# Editing a minibinder against the RsbRD N-terminal domain protein

The target was the RsbT co-antagonist protein RsbRD N-terminal domain-containing protein from Pseudomonadota.

Target sequence: MRFDSHEWRQERNRKLREWVQDDDAVELILAWSDAAEFFDDVVDRDKVIPYEKTARVLFNAFTEVPINPFFERFKYQLIPVLITGINAWLDSNELEKGTQNDRVFSYVMRDYYMEIVPFVVYLTRGKKVMRQLSIEIREFFTHHEDLSQYLGELNRRNGS

Starting binder sequence: MSKKNKEELKKAYKKSFRKIAAYINEAFIDLFFFFDELVDELFKAPKKDVLNFGKALIELLEEYGEEFGVDVEEVKKALKKVEKD

Predicted complex (target, then binder):
Amino acid sequence: MRFDSHEWRQERNRKLREWVQDDDAVELILAWSDAAEFFDDVVDRDKVIPYEKTARVLFNAFTEVPINPFFERFKYQLIPVLITGINAWLDSNELEKGTQNDRVFSYVMRDYYMEIVPFVVYLTRGKKVMRQLSIEIREFFTHHEDLSQYLGELNRRNGS
Amino acid sequence: MSKKNKEELKKAYKKSFRKIAAYINEAFIDLFFFFDELVDELFKAPKKDVLNFGKALIELLEEYGEEFGVDVEEVKKALKKVEKD
Repeated sequence: MRFDSHEWRQERNRKLREWVQDDDAVELILAWSDAAEFFDDVVDRDKVIPYEKTARVLFNAFTEVPINPFFERFKYQLIPVLITGINAWLDSNELEKGTQNDRVFSYVMRDYYMEIVPFVVYLTRGKKVMRQLSIEIREFFTHHEDLSQYLGELNRRNGS
Repeated sequence: MSKKNKEELKKAYKKSFRKIAAYINEAFIDLFFFFDELVDELFKAPKKDVLNFGKALIELLEEYGEEFGVDVEEVKKALKKVEKD
């Protein structure tokens, strides 16, 4: 199953409902995931970004997310996690241009924005459930390329 | 796009985001400070994607701009300058 395929998105949505068991929390995670995908597409620079995707991301960020009841309830706990995810993603984009060691760190950090998912499970279902599910969640949202494939792609793209 | 017009448009996007954040609620202010860096990344993209972002932002502002306190005509003017480059 290819990352970001229609099939992957259907499985993502099914898994999120199963893991999180709160519809408002799932809606928040989906809006966050769409925003992250949009900015990843921006950085790739070789993709055509449909207008409708851009418009949906902006609409969600400035209307749907702020009024989401789960976000309203937990915003002071959620926002720090979102901030660290954005910073990790920004750093990963710079590390991709660095040494081989930097590119290994980029591989881990580029998907850190989805740390919000295990944290949401903690908020909805408690620490025990989060601890039971967290590895499965991380494995699902990790870029589907293995490390060697990722480094090979970066070395071709950056001339290293 | 000319360097002057590019920087003017970038400032308009960042200003819009800060005003929207201030309207929504205090909790979003810290999160939206990091949107400056996301806008910086956006402006590394091809001109078409930068302009499409602005058109989508204008669409949102035409519906909600008065509530957000954002001058949509300022954004439109800056975007038109880049379109003509």

All structures, and all calls on whether an edit strengthened or weakened binding, were computed rather than measured.

## Mutant 1: I29Y, D49N

Binder I29, in helix 2, had no lasting target contact; D49, in helix 3, rested against target I49. Predicted affinity went up, and this mutant became the running best.

Y29 stayed out of contact, while N49 hydrogen-bonded to the backbone of target K47 and I49 and touched target V48. An amide can donate hydrogen bonds where a carboxylate cannot, making D49N the likelier contributor, though it was not isolated.

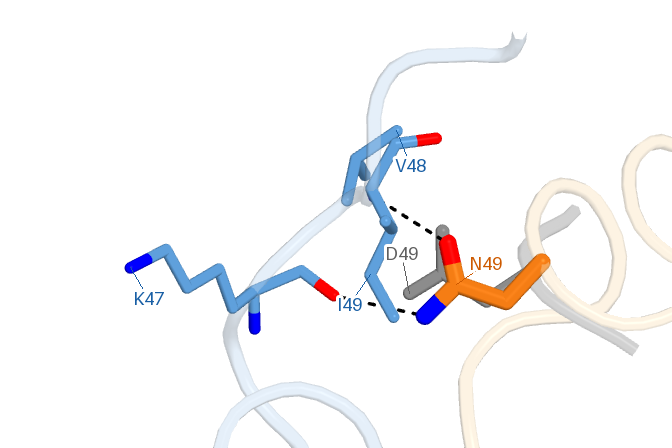
D49N beside target K47, V48 and I49, with the old side chain gray, the new one orange and target residues blue. Only one of the repeated predictions is pictured each time, with dashes for its possible hydrogen bonds; the text counts only contacts that most of the models share.

## Mutant 2: F34M, L38M

In binder helix 2, F34 touched target L82, I83 and I86, and L38 touched target F38, F39 and V42. The prediction for the pair: probable impairment. Neither edit was kept.

M34 shifted to target W32, F39 and I86, and M38 lost target V42. Flexible methionines may have fitted this hydrophobic surface less snugly.

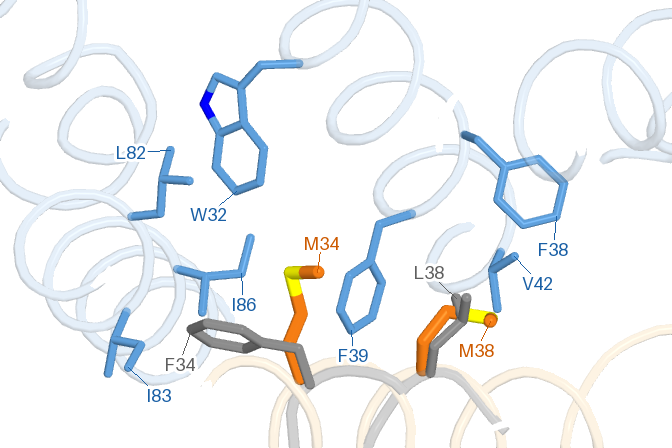
F34M and L38M among target W32, F38, F39, V42, L82, I83 and I86.

## Mutant 3: K44I, L57V

Binder K44 lay against the like-charged target R45, and L57 only grazed target L58. Predicted call: reduced binding. The running best stood.

I44 and V57 kept those same partners, but binder A56 lost target Y51. Removing a repulsion might have been expected to help, and the contacts did not clearly explain the decline.

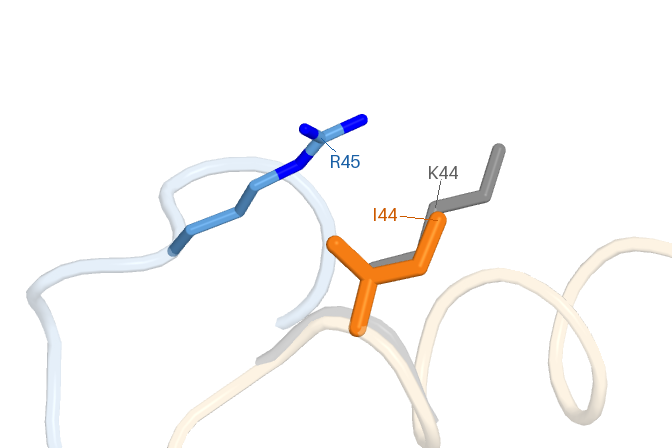
K44I next to target R45.

## Mutant 4: E41K, N49H

Binder E41 touched target V43 and formed a salt bridge with target R45; N49 hydrogen-bonded to the target's loop backbone. Predicted affinity fell sharply, and both edits were dropped.

K41 touched target V43 and L90 without the salt bridge, and binder K44 and P46 left target R45. H49 kept the bond to target K47 but lost that to I49. Either the charge reversal or the poorer hydrogen bonding could have been responsible.

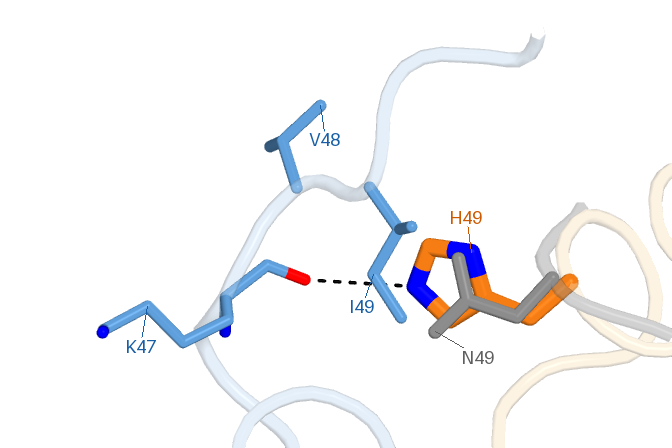
N49H alongside target K47, V48 and I49.

## Mutant 5: D30I, A45W, E59W

Binder D30 brushed target I79 and I83, and loop residue A45 brushed target V42 and R45. Binder E59 hydrogen-bonded to target Y51 and touched target F59. The modelled verdict: probable severe impairment. The mutant was discarded.

No reliable placement on the target emerged, leaving no new contacts to interpret. Crowding by the tryptophans was only a guess.

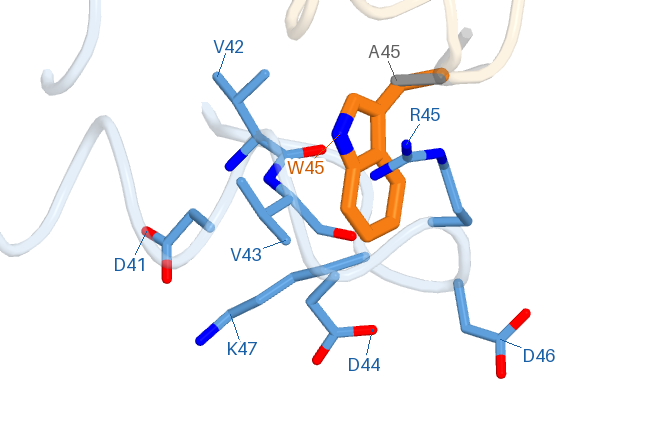
A45W, overlaid on the earlier design's pose, near target residues D41 through K47.

## Mutant 6: I24V, E59A

Binder I24, in helix 1, touched target F62 and P66; E59, in helix 3, met target Y51 and F59. Predicted call: enhanced binding. Both edits joined the running best.

V24 retained target P66, and A59 retained target F59 while giving up the Y51 hydrogen bond. Binder N25 gained a hydrogen bond to target E72. Smaller side chains perhaps let the helices settle more favorably.

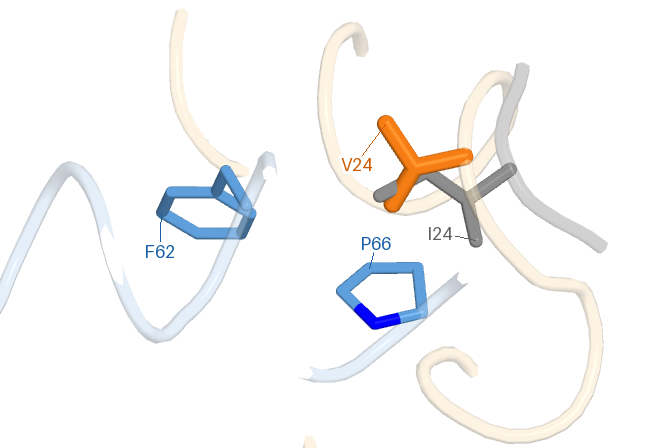
I24V beside target F62 and P66.

## Mutant 7: L38Y, L42M

Binder L38 sat against target F38, F39 and V42, and L42, a turn further along helix 2, against target V42. Predicted affinity dropped steeply, so the running best was unchanged.

Y38 kept only target F39, M42 merely skimmed target F38 and V42, and binder N25 lost its bond to target E72. The tyrosine may have been too bulky, though M42 could have shared the blame.

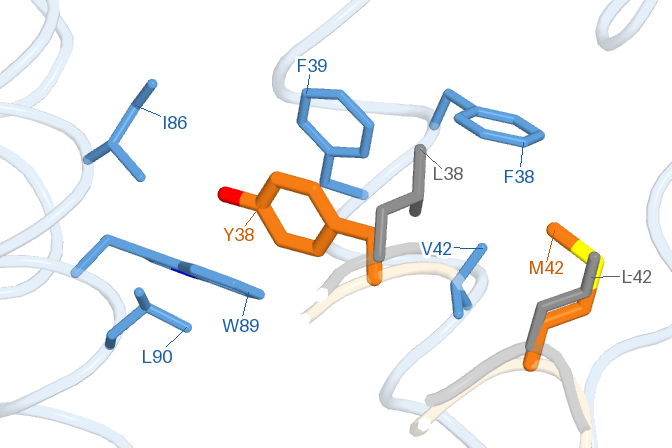
L38Y and L42M with target F38, F39, V42, I86, W89 and L90.

## Mutant 8: N25W, F28W

Binder loop residue N25 hydrogen-bonded to target E72 and the P66 backbone. Binder F28, in helix 2, nestled among target F62, V65, P66 and F71. The computed result: probable major impairment. Neither tryptophan was kept.

W25 leaned on target K75 without either hydrogen bond, and W28 held only target V65 and F71. Binder A27 and L31 lost target K75 and I79, respectively, suggesting that the larger rings displaced this end of the helix.

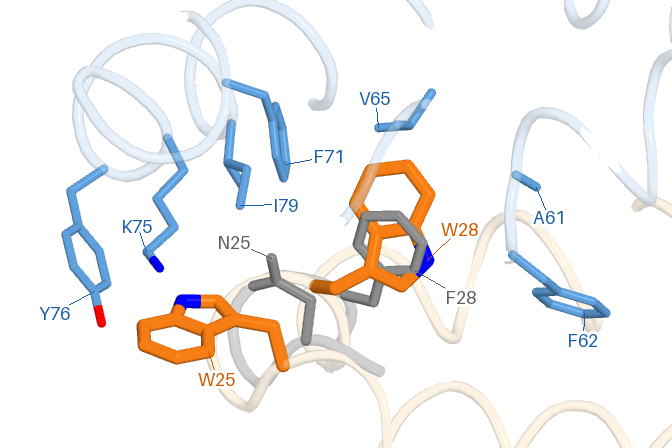
F28W and N25W near target F62, V65, F71 and K75.

## Mutant 9: F33W, L38V, K48E

Binder F33 had no persistent target partner, L38 touched target F38, F39 and V42, and K48 touched target V48. Predicted call: stronger binding. All three edits entered the running best.

W33 reached target I83, I86 and L90, V38 kept only target F39, and E48 stayed on target V48. The broad indole plausibly covered more of the hydrophobic target helix, while valine may have made room for binder F34 and E41, which both gained target F39. No edit was tested alone.

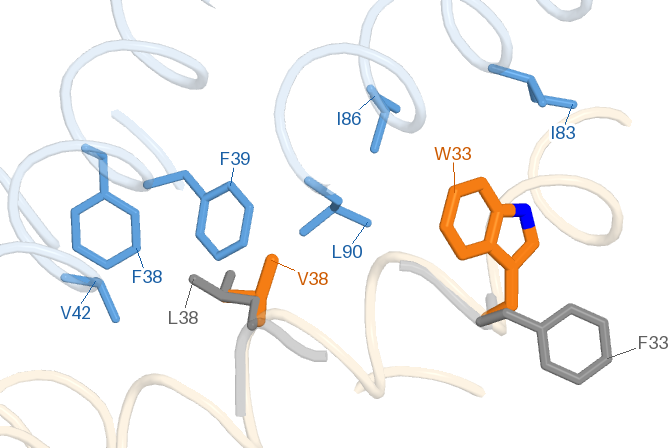
L38V and F33W with target F38, F39, V42, I83, I86 and L90.

## Mutant 10: F28L, K44E

Binder F28 occupied the patch formed by target F62, V65, P66 and F71, and K44 adjoined target R45. Predicted affinity went far down, and the edits were set aside.

L28 reached only target F71. E44 touched target R45 but formed no salt bridge. Loss of the ring's packing seemed the likelier cause.

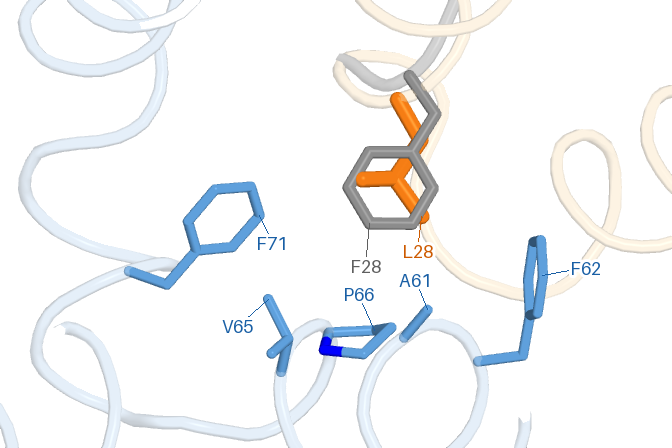
F28L among target A61, F62, V65, P66 and F71.

## Mutant 11: S2N, A27S

Binder S2, near the N-terminus, made no stable target contact; A27 lay against target K75 and Y76. The expected effect on binding: probable impairment. The running best remained.

N2 found no partner and S27 kept both of alanine's, but binder N25 lost its bond to the target P66 backbone. The added hydroxyl may have suited this close contact poorly.

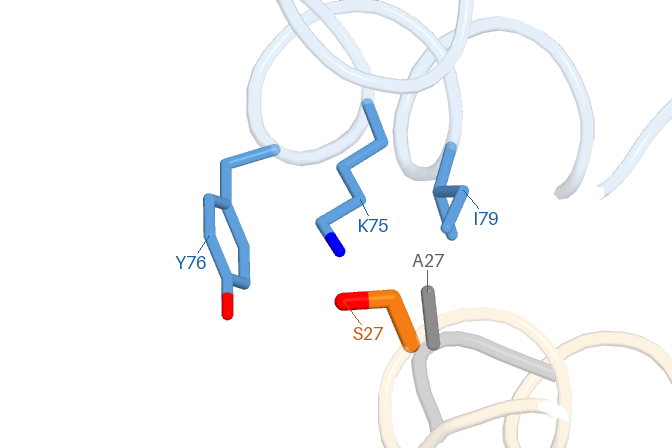
A27S beside target K75, Y76 and I79.

## Mutant 12: N25D, F34A, K55R

Binder N25 hydrogen-bonded to target P66, E72 and K75; F34 touched target F39 and I86; K55 touched target Y51. Predicted call: weaker binding. Nothing was carried forward.

D25 formed a salt bridge with target K75 but lost P66 and E72, presumably because aspartate lacks a donor. A34 kept only target I86, and R55 stayed on target Y51. The new bridge apparently did not repay the lost bonds and packing.

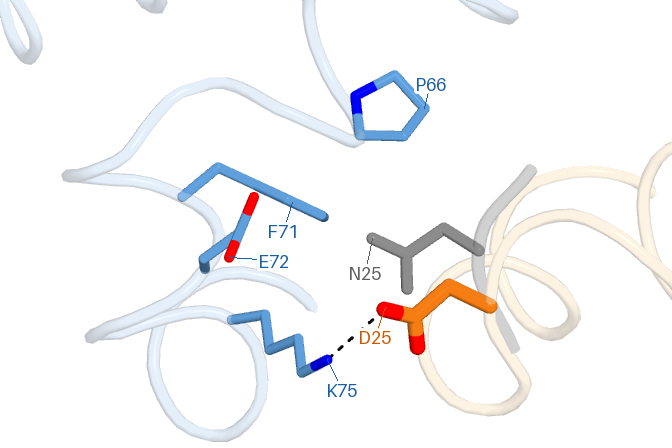
N25D with target P66, F71, E72 and K75.

## Mutant 13: F28L, F34A

Binder F28 contacted target F62, V65, P66 and F71, while F34 spanned target F39 and I86. Predicted affinity fell heavily, and both phenylalanines stayed in the running best.

L28 held target P66 and F71, and A34 only target I86. Both mutants containing F28L fared very poorly, whereas mutant 12, with F34A, declined less. That pointed toward position 28 without isolating it.

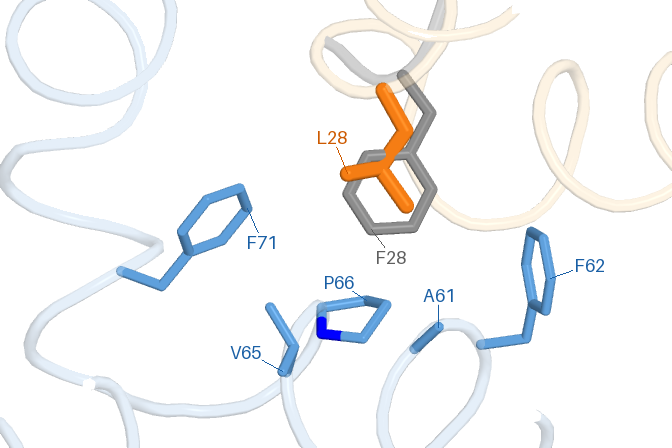
F28L facing target A61, F62, V65, P66 and F71.

## Mutant 14: V38L, A59E

These edits restored two starting residues. Binder V38 had touched target F39, and A59 target F59. The prediction for the reversion: probable impairment. V38 and A59 were retained.

L38 regained target F38 and V42, and E59 its hydrogen bond to target Y51. However, binder A21 and Y64 lost contacts with target F62, and binder E63 lost target F59. Local gains from longer side chains seemed to come at the expense of the wider fit.

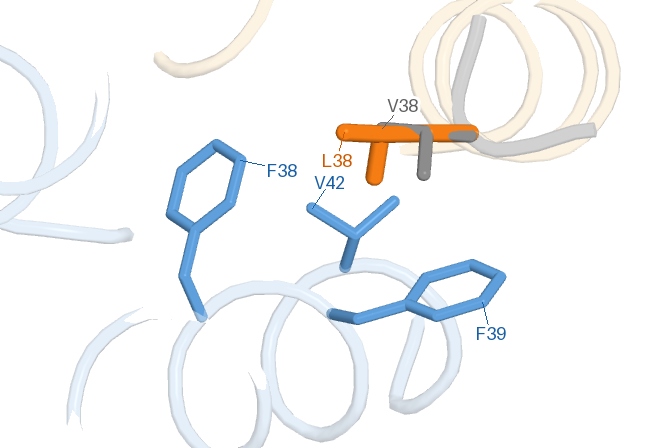
V38L against target F38, F39 and V42.

## Mutant 15: F28V, E41V

Binder F28 sat among target F62, V65, P66 and F71; E41 touched target F39 and paired with target R45. Predicted call: greatly reduced binding. The mutant was rejected.

V28 touched target F71 and I79, and V41 traded the salt bridge for target V42 and V43. Binder N25 also lost its bonds to target P66 and E72. Losing the ring and losing the charge could each have mattered.

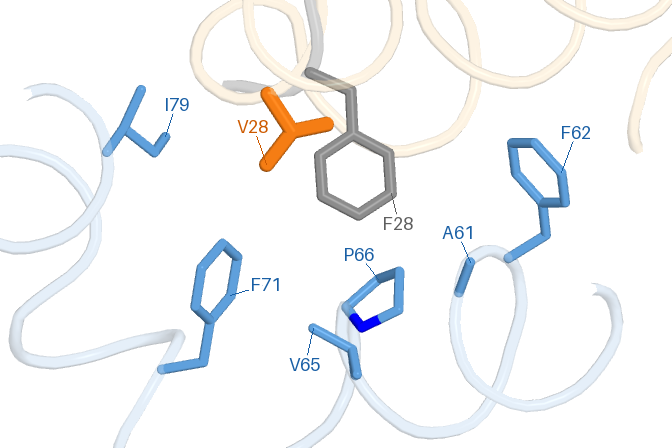
F28V near target F62, V65, P66, F71 and I79.

## The final design and the target's preferences

Mutant 9 was the overall best, with far stronger predicted binding than the start and a confidently modelled interface. It carried I24V, I29Y, F33W, L38V, K48E, D49N and E59A.

Final binder sequence: MSKKNKEELKKAYKKSFRKIAAYVNEAFYDLFWFFDEVVDELFKAPKENVLNFGKALIALLEEYGEEFGVDVEEVKKALKKVEKD

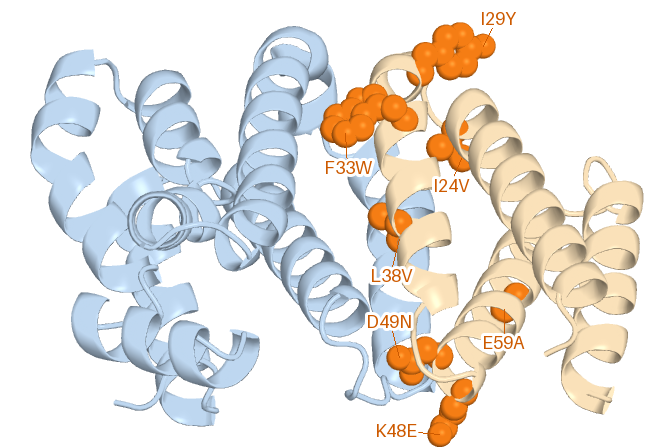
The final complex, with the target pale blue, the binder pale orange and side chains differing from the start as orange spheres.

Because edits always came in groups, preferences at single positions remained inferences. The predictions favored a hydrophobic binder face, above all phenylalanine at 28 against target F62, V65, P66 and F71. They also favored aromatic W33 and F34 around target I86, and compact side chains at binder positions 24, 27, 38 and 59. Binder F17, F35, F53 and L60 added packing around target L58 and F62 but were never varied.

Around that face, the predictions favored asparagines at binder positions 25 and 49 for hydrogen bonds to the target backbone, and glutamate at 41 opposite target R45. They disfavored shrinking or enlarging binder F28, trimming F34, adding bulk at 38, and replacing those three polar residues.